The target is a cytochrome c domain-containing protein from Flavobacteriia.

Target sequence: MKTKLTTLAFIFLTLIWTSCSDSDNDEITPDPPPTSGDVTYTNSIKSIVSGNCLSCHGSSPTNGAPMSLTTYTMVKDAALNRGLITLVENGTMPKDGSLSTAQKKAFSDWKSDGYLE

Starting antibody Fv, numbered sequentially along each chain: VH: EVQLVESGGGLVQPGGSLRLSCAASGFTLSDYYMHWVRQAPGKGLEWVGWINAGYSGTNYADSVKGRFTISADTSKNTAYLQMNSLRAEDTAVYYCARDGYTSSPSTISSREDYYWGQGTLVTVSS VL: DIQMTQSPSSLSASVGDRVTITCRASQDIDHFLAWYQQKPGKAPKLLIYSADNLKSGVPSRFSGSGSGTDFTLTISSLQPEDFATYYCQQQLLLPWTFGQGTKVEIK

Here is the predicted structure of the unmutated complex.
């Protein structure tokens, strides 16, 4: 006879584990891993930029942000010509938060994979 | 041909105001970022601020923030630097410069396409 | 702000000399560095972009090298028209910042 208390204990352990590891990330999902092919703007970079960058880099840039990052071409241009990936990797951007190690790796993989859309 | 022509420099007393103009030709002002850079006599280059005329976005160096205002009139293809509460340390040649980085959502920029005007002298002296 | 420290502040050299000017950034700026030449009464003229790319029309005796924090402008054989003041500029972060300049004078 298996006890129902064991099932409740697993539920508690998973909740505790989740809260310990994710104080900087309120999203329920981890960053998409680069597991099954090239990193693209559409499959990875767009959501990272939308979630972390558009408060200042939106269609009307604010807080002294020098450019918009609202399109693939804008994000690619910033990566090629304004140091976007350098600033992400060294933590200078975003100014009001941080990216996870997996999110930073997605940018470096996107570069290595040829800045695919 | 890309050209930038600054004007409006002159002699002004401390506490005074002056407006500089940067007339652009050979390109559409609202497609690019425009900078003001100054150089005190015998000194190095100091970034003053920038404008994106397409988004009406501006940013300023701390040394001028609250005293200087950058604006643009896209119908005249001209950027402006309004300088208020002028101080002796604001004495400089003021350059406008076009950034090679474009604000166009569909264009990849070229970092070698940076253009400078010839400058206009501002002297702040009693 | 990213501070740019340029060395030397001035130098004297003869026509035909190899001239080396260094620039150090206070933090990693990758390759986002430009070199300018400025003659008296004139605006700065871009020589080198992206640390080591020669701008179109600039003589091949000019070259740039370096990445990260340490950068070098080299003039392989100094010509009479090359005496001027040279500036480095970082283009990674606003405010854009410049080295204090290196004045190159002919002996």
């Amino acid at each position: 006879m298996k006890t129902k208390l064991t099932t409740l204990a697993f539920i508690f352990l998973t909740l505790i584990w989740t809260s310990c590891s994710d104080s900087d990330n309120d999203e329920i999902t981890p960053d998409p891993p680069p597991t099954s092919g090239d990193v693209t703007y559409t499959n990875s970079i767009k959501s990272i930029v939308s979630g972390n960058c558009l408060s200042c880099h939106g269609s009307s840039p604010t807080n002294g942000a020098p450019m918009s990052l609202t399109t693939y071409t804008m994000v690619k241009d910033a990566a090629l010509n304004r140091g976007l990936i350098t600033l992400v990797e060294n933590g200078t951007m975003p100014k009001d938060g941080s990216l996870s190690t997996a999110q930073k790796k997605a940018f470096s993989d996107w570069k290595s994979d040829g800045y695919l859309e | 041909e890309v050209q930038l022509v600054e004007s409006g420099g002159g002699l002004v007393q401390p506490g005074g105001s002056l407006r500089l103009s940067c007339a652009a030709s050979g390109f559409t002002l609202s497609d690019y970022y425009m900078h003001w850079v100054r150089q005190a006599p015998g000194k190095g280059l100091e970034w003053v601020g920038w404008i994106n005329a397409g988004y009406s976005g501006t940013n300023y160096a701390d040394s001028v923030k609250g005293r200087f205002t950058i604006s643009a009139d896209t119908s005249k293809n001209t950027a402006y630097l309004q300088m208020n509460s002028l101080r002796a340390e604001d004495t400089a040649v003021y350059y406008c410069a076009r950034d090679g980085y474009t604000s166009s959502p569909s264009t990849i920029s070229s970092r070698e396409d940076y253009y400078w005007g010839q400058g206009t002298l501002v002297t702040v002296s009693s | 702000d990213i501070q740019m420290t340029q060395s030397p502040s001035s130098l004297s050299a003869s026509v035909g000399d190899r001239v080396t000017i260094t620039c150090r950034a206070s933090q990693d700026i990758d390759h986002f560095l430009a070199w300018y030449q400025q003659k008296p009464g004139k605006a700065p003229k871009l020589l080198i972009y992206s640390a080591d790319n020669l701008k179109s029309g600039v003589p091949s005796r000019f070259s740039g090298s370096g990445s990260g924090t340490d950068f070098t402008l080299t003039i392989s054989s100094l010509q009479p028209e090359d005496f001027a003041t040279y500036y480095c500029q970082q283009q990674l972060l606003l405010p854009w910042t410049f080295g204090q300049g290196t004045k190159v004078e002919i002996k």

Every structure and every effect on binding described here comes from computation, not from experiment.

## Design 1: VH Y101R and VL F32L

Combining VH Y101R in CDR-H3 with VL F32L in CDR-L1 leaves predicted affinity about the same. VH Y101 lies against the target's M67, D77, N81 and R82, whereas arginine finds no stable partner. VL L32 keeps the phenylalanine's contacts with target N81 and R82 but loses G83. The contacts do not explain why these losses are tolerated. The starting Fv remains the working design.

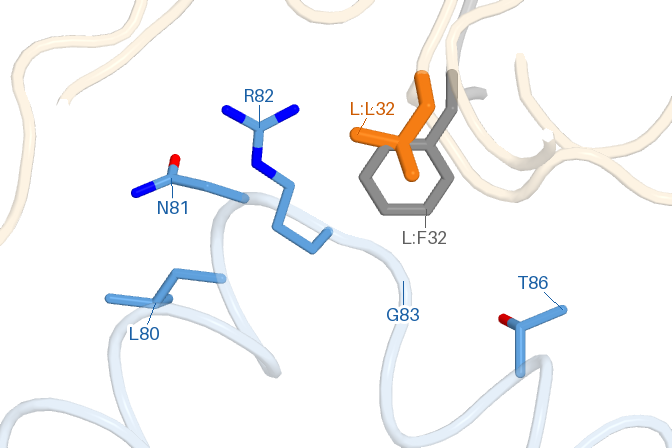
VL F32L near target N81, R82 and G83, with the old side chain gray, the new one orange and target residues blue. In every panel, a dashed line is a polar contact in that particular model; only those that persist from model to model count as bonds in the text.

## Design 2: VH Y55A

Predicted affinity is essentially unchanged by VH Y55A in CDR-H2. The tyrosine rests on P61 in a target loop, which alanine no longer reaches, so this contact seems to contribute little. The substitution is not kept.

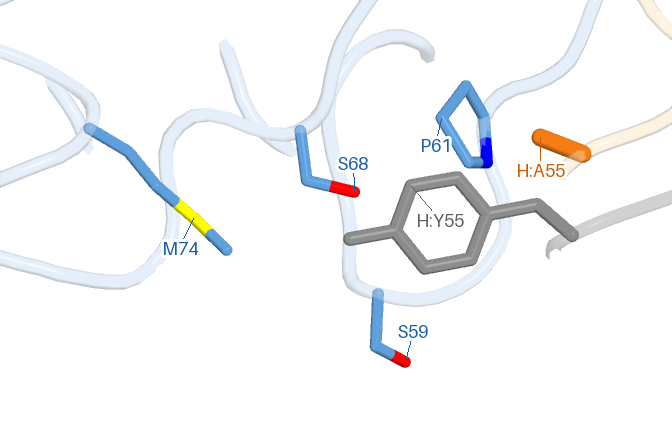
VH Y55A with target S59, P61 and S68.

## Design 3: VH Y33H and VL D28V

VH Y33H in CDR-H1 and VL D28V in CDR-L1 together make little difference to predicted affinity. Histidine preserves the tyrosine's packing and hydrogen bond at target P66, and trades contact with M67 for a hydrogen bond to R82. Valine grazes target T86, where aspartate had no steady contact. These exchanges may balance out, and neither substitution is kept.

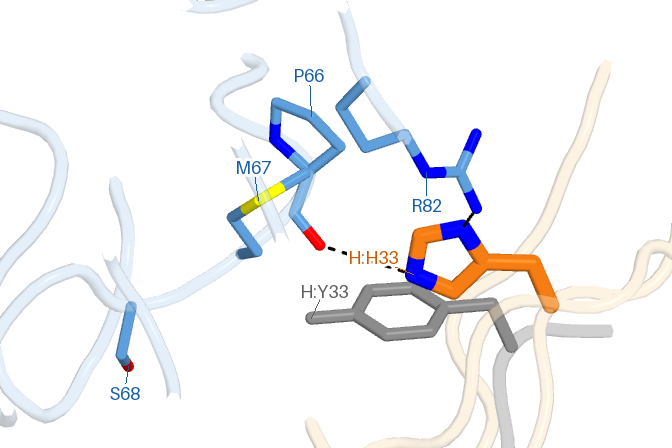
VH Y33H with target P66, M67 and R82.

## Design 4: VH S103N

With VH S103N in CDR-H3, predicted affinity is higher. Serine only brushes target M74, while asparagine lies against M67 and hydrogen-bonds to the backbone of S68. The longer side chain probably brings a polar group within reach of this loop's backbone. This becomes the working design.

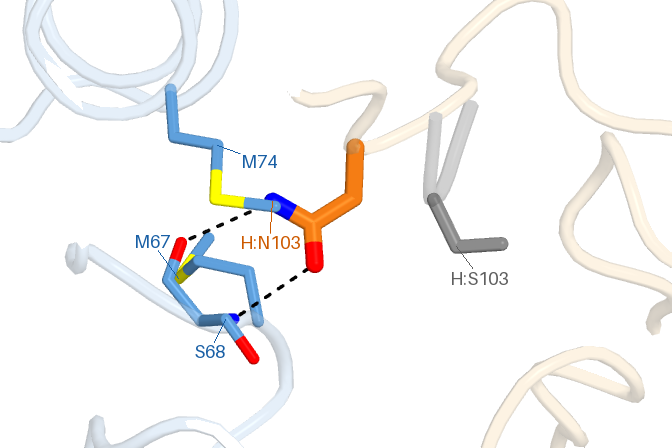
VH S103N with target M67, S68 and M74.

## Design 5: VH P105T and VH R111H

The CDR-H3 pair VH P105T and VH R111H gives lower predicted affinity. Threonine loses the proline's packing against target M74 and its backbone hydrogen bond to T73. Histidine still touches target N81 but loses the arginine's hydrogen bond to its backbone. VH N103 also lets go of target M67 and S68, perhaps because the loop changes shape without proline. Either substitution could be responsible, and both are dropped.

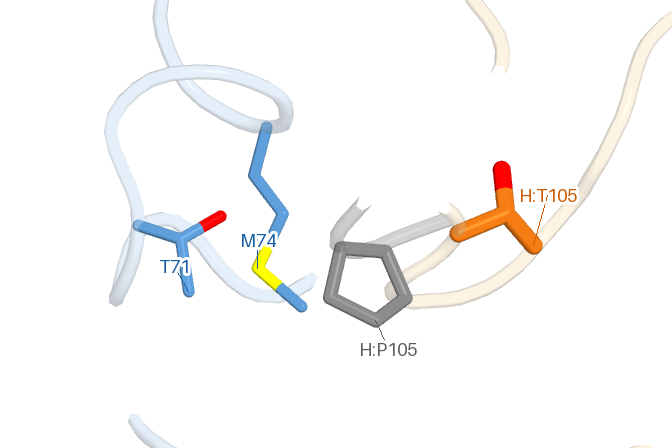
VH P105T with target T71 and M74.

## Design 6: VH N52R and VH S106T

Predicted affinity is higher when VH N52R in CDR-H2 accompanies VH S106T in CDR-H3. Neither residue at VH 52 holds a target contact, and both residues at VH 106 only skim target T73. Elsewhere, VH Y55 gains contact with target P66, and VH S109 loses a backbone hydrogen bond to target N81. The contacts offer no clear explanation. Both substitutions enter the working design.

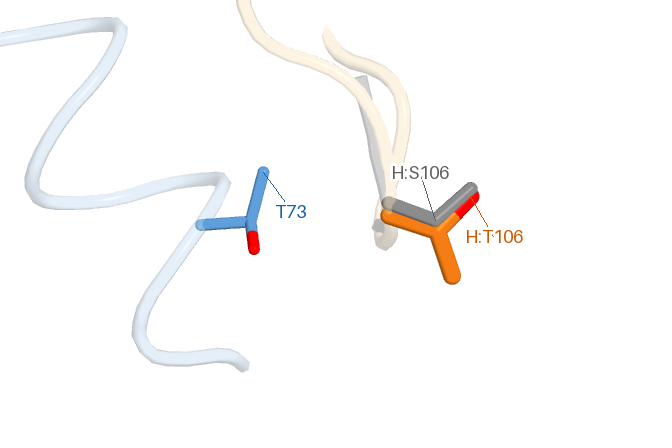
VH S106T beside target T73.

## Design 7: VH S109Y

VH S109Y in CDR-H3 makes predicted affinity much lower. Serine hydrogen-bonds to D77 in a target helix through both its side chain and its backbone. Tyrosine loses that hold and makes only a backbone hydrogen bond to target N81. Its ring is probably too bulky to place a hydroxyl where serine does, so serine stays.

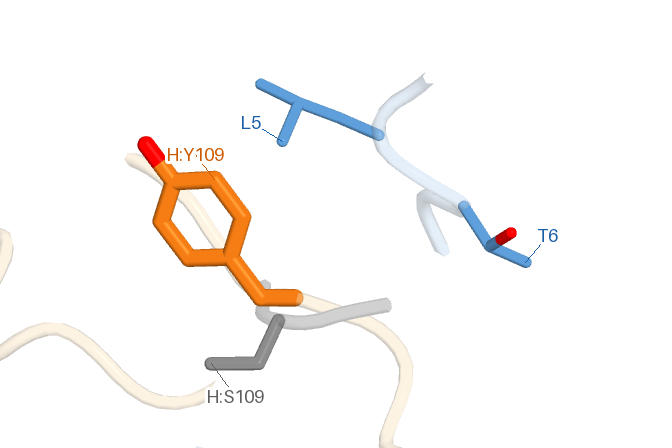
VH S109Y with target L5 and T6, with the old binder laid onto the new pose.

## Design 8: VH Y55D and VH N103S

Pairing VH Y55D with the reversion VH N103S yields much lower predicted affinity. Aspartate replaces the tyrosine's packing against target P61 and P66 with a glancing contact at P61. Serine gives up target M67 and the S68 hydrogen bond. Since alanine was tolerated at VH 55 earlier, the reversion is the likelier cause, though the new charge may also matter. Neither is kept.

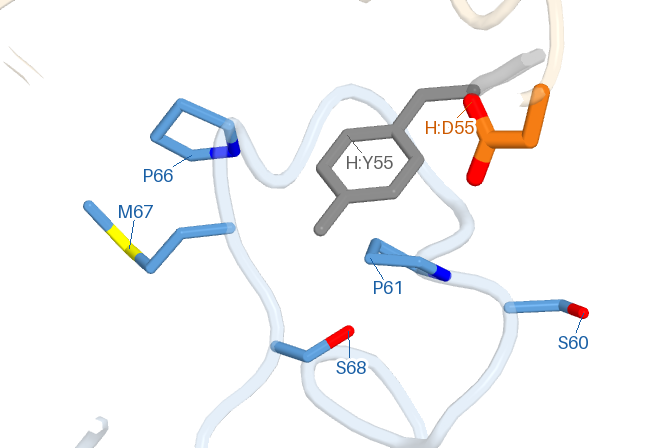
VH Y55D with target P61 and P66.

## Design 9: VH I108D

Predicted affinity is far lower with VH I108D in CDR-H3. Isoleucine covers a helical patch formed by target T73, K76, D77 and L80, while aspartate makes no lasting contact. It removes a nonpolar surface and brings negative charge toward D77, and both probably hurt. Isoleucine is retained.

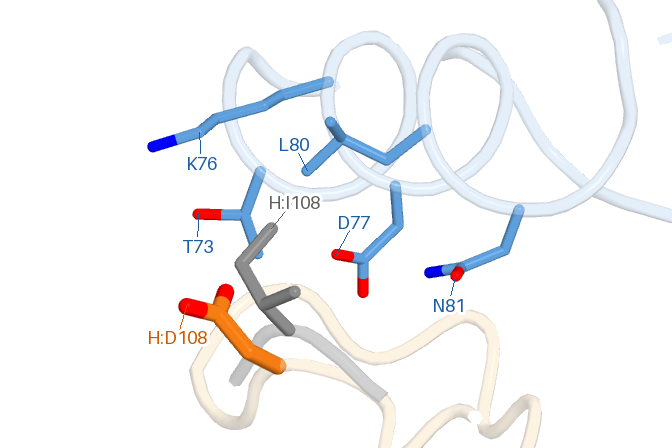
VH I108D with target T73, K76, D77 and L80.

## Design 10: VH Y101N and VH T102N

The adjacent CDR-H3 substitutions VH Y101N and VH T102N lead to much lower predicted affinity. VH N101 only grazes target D77 and R82, where tyrosine lay against both and against M67. VH 102 stays in marginal contact with target D77. Lost packing may contribute, but design 1 tolerated losing the same ring, so it is not a full explanation. The pair is discarded.

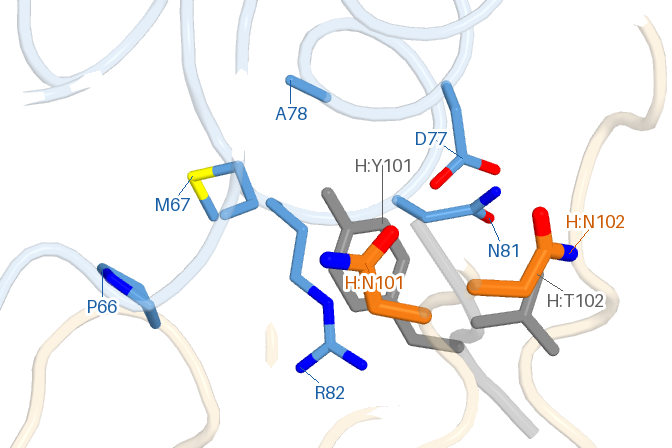
VH Y101N and VH T102N with target M67, D77 and R82.

## Design 11: VH N103S and VL L92F

When VH N103S is combined with VL L92F in CDR-L3, predicted affinity is much lower. Phenylalanine meets the same target residues as leucine: G83, T86 and L87. Serine again loses the hydrogen bond to target S68 and touches that loop only lightly, which points to the reversion as the probable cause. The working design stands.

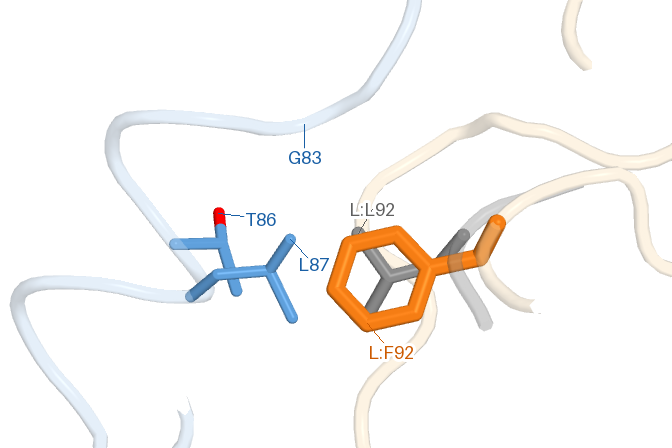
VL L92F with target G83, T86 and L87.

## Design 12: VL D28Y and VL L92F

VL D28Y together with VL L92F leaves predicted affinity about level. Tyrosine makes fuller contact with target T86 than aspartate does, and phenylalanine keeps T86 and L87 but loses G83. The salt bridge from VL D30 to target K111 disappears without apparent cost. Tolerance of VL F92 here further implicates VH N103S in design 11. Neither substitution is adopted.

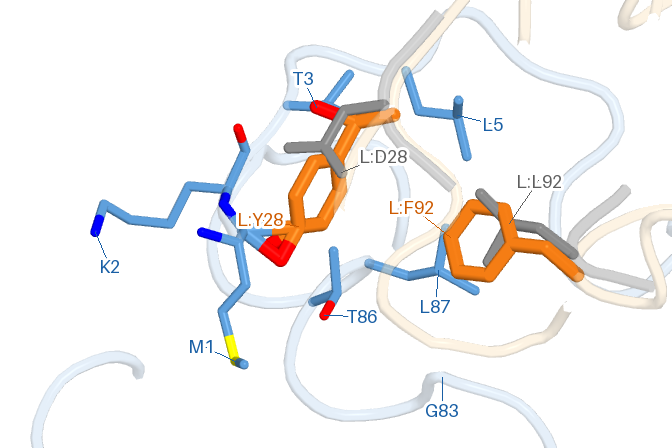
VL L92F and VL D28Y with target G83, T86 and L87, with the old binder laid onto the new pose.

## Design 13: VH D99M and VH P105L

Predicted affinity is far lower for VH D99M with VH P105L, both in CDR-H3. The complex cannot be modelled reliably, so the new contacts are unknown. Methionine cannot form the aspartate's salt bridge with target R82. Leucine replaces a rigid proline that touches target M74 and makes a backbone hydrogen bond to T71. Either change could unseat the loop, and both are set aside.

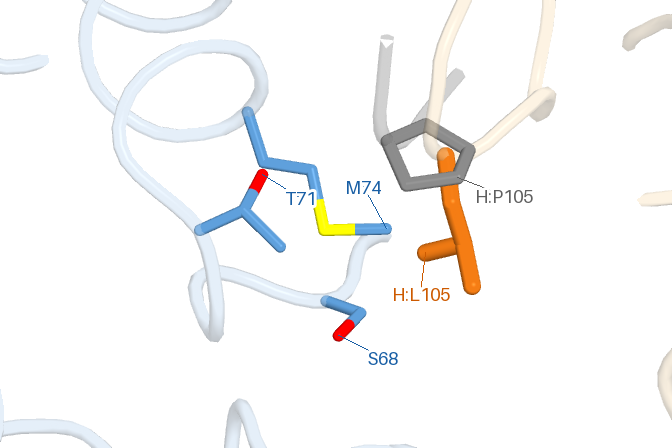
VH P105L with target S68, T71 and M74, with the variant laid onto the earlier design's pose.

## Design 14: VH Y101H and VL D30Y

VH Y101H and VL D30Y in CDR-L1 jointly give much lower predicted affinity. The model settles on no trustworthy binding arrangement. At stake are the packing of VH Y101 against target M67, D77 and R82, and the hydrogen bond to target T86 and salt bridge to K111 made by VL D30. The two effects cannot be separated, and the original residues stay.

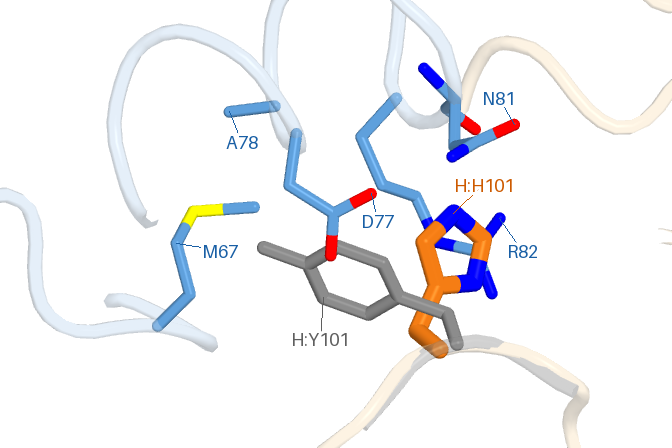
VH Y101H with target M67, D77 and R82, with the variant laid onto the earlier design's pose.

## Design 15: VH D99E and VH R111N

Predicted affinity holds roughly steady with VH D99E and VH R111N. Glutamate maintains the salt bridge to target R82, and asparagine, like arginine, touches and hydrogen-bonds to target N81. Preserving these interactions probably accounts for the result. The working design is unchanged.

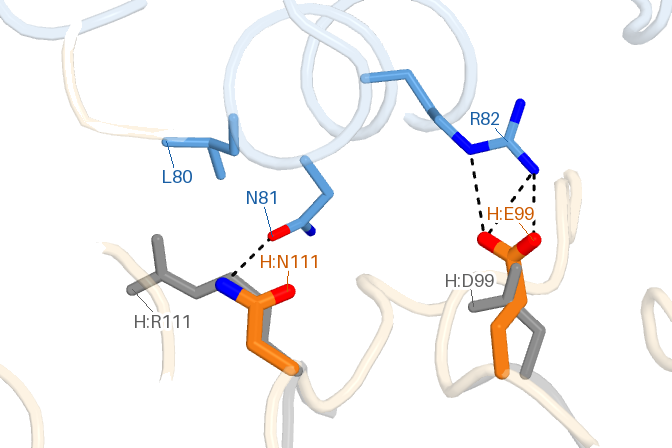
VH R111N and VH D99E with target L80, N81 and R82.

## Design 16: VH N103T

On its own, VH N103T makes predicted affinity much lower. Threonine loses the asparagine's hold on target M67 and S68, and the nearby VH P105 and VH I108 lose contacts with target T71 and T73, respectively. Like serine, threonine seems too short to bridge to the S68 backbone. Asparagine is retained.

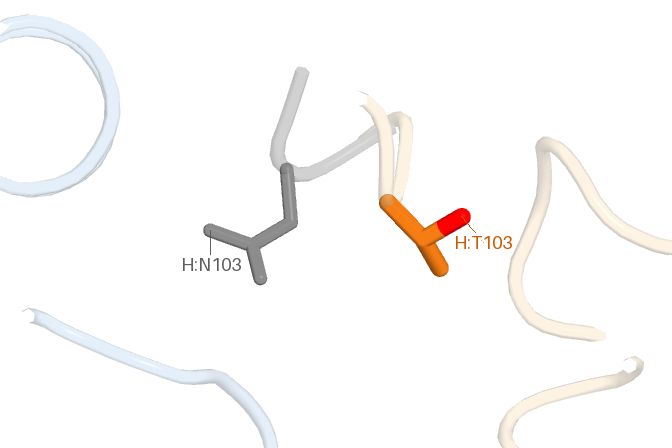
VH N103T, with the old binder laid onto the new pose and no target residue near enough to draw.

## Design 17: VH R111L and VL L94Y

VH R111L with VL L94Y in CDR-L3 gives higher predicted affinity. VH L111 stays against target N81 without the arginine's hydrogen bond, and VL Y94 reaches target P66, which the original leucine did not. The pose shifts, and VH Y55 leaves P66. The new ring contact may help, as may removing positive charge near target R82, but neither substitution is isolated. Both are kept.

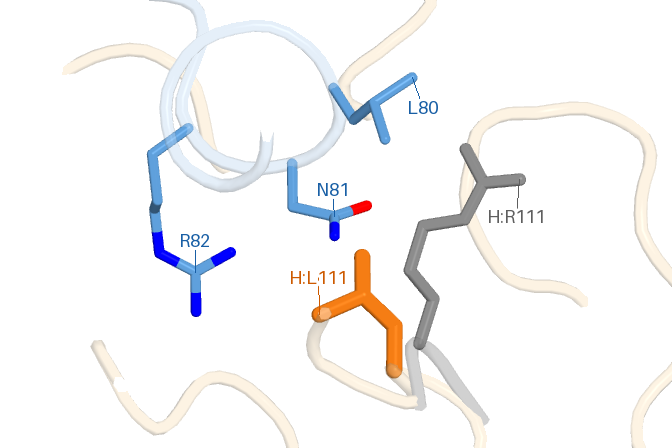
VH R111L with target L80, N81 and R82.

## What the predictions favor

Design 17 is the best overall, with much higher predicted affinity than the starting Fv. It carries VH N52R, VH S103N, VH S106T, VH R111L and VL L94Y.

Final sequence: VH: EVQLVESGGGLVQPGGSLRLSCAASGFTLSDYYMHWVRQAPGKGLEWVGWIRAGYSGTNYADSVKGRFTISADTSKNTAYLQMNSLRAEDTAVYYCARDGYTNSPTTISSLEDYYWGQGTLVTVSS VL: DIQMTQSPSSLSASVGDRVTITCRASQDIDHFLAWYQQKPGKAPKLLIYSADNLKSGVPSRFSGSGSGTDFTLTISSLQPEDFATYYCQQQLLYPWTFGQGTKVEIK

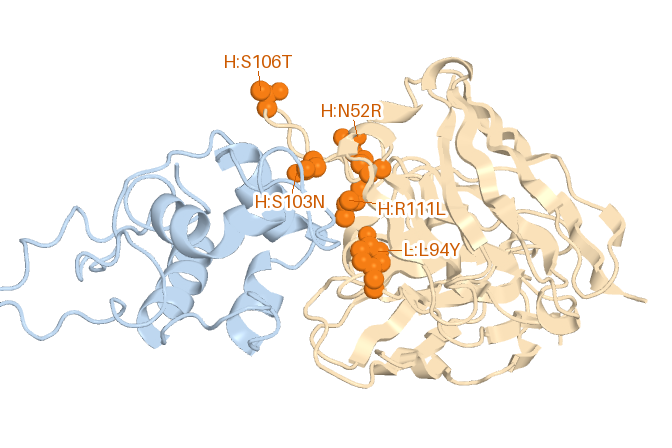
The final complex, with the target pale blue, the binder pale orange and side chains that differ from the start as orange spheres.

The predictions favor a CDR-H3 that spans the target's P66–S68 loop and the helical surface from T73 to R82. Single substitutions give the clearest guidance: asparagine at VH 103 to reach the target's S68 backbone, nonpolar isoleucine at VH 108 over the helix, and a small serine at VH 109 to hydrogen-bond with target D77.

Paired substitutions suggest, less firmly, keeping an acidic residue at VH 99 opposite target R82, proline at VH 105 and tyrosine at VH 101, although arginine there was tolerated in one pair. Leucine at VH 111 and tyrosine at VL 94 are favored together, the latter joining VH Y33 and VH W50 around target P66. Nonpolar residues at VL 32 and VL 92 cover the target surface from L80 to L87 and appear to allow some variation.

The predictions argue most clearly against serine or threonine at VH 103, negative charge at VH 108 and a bulky ring at VH 109.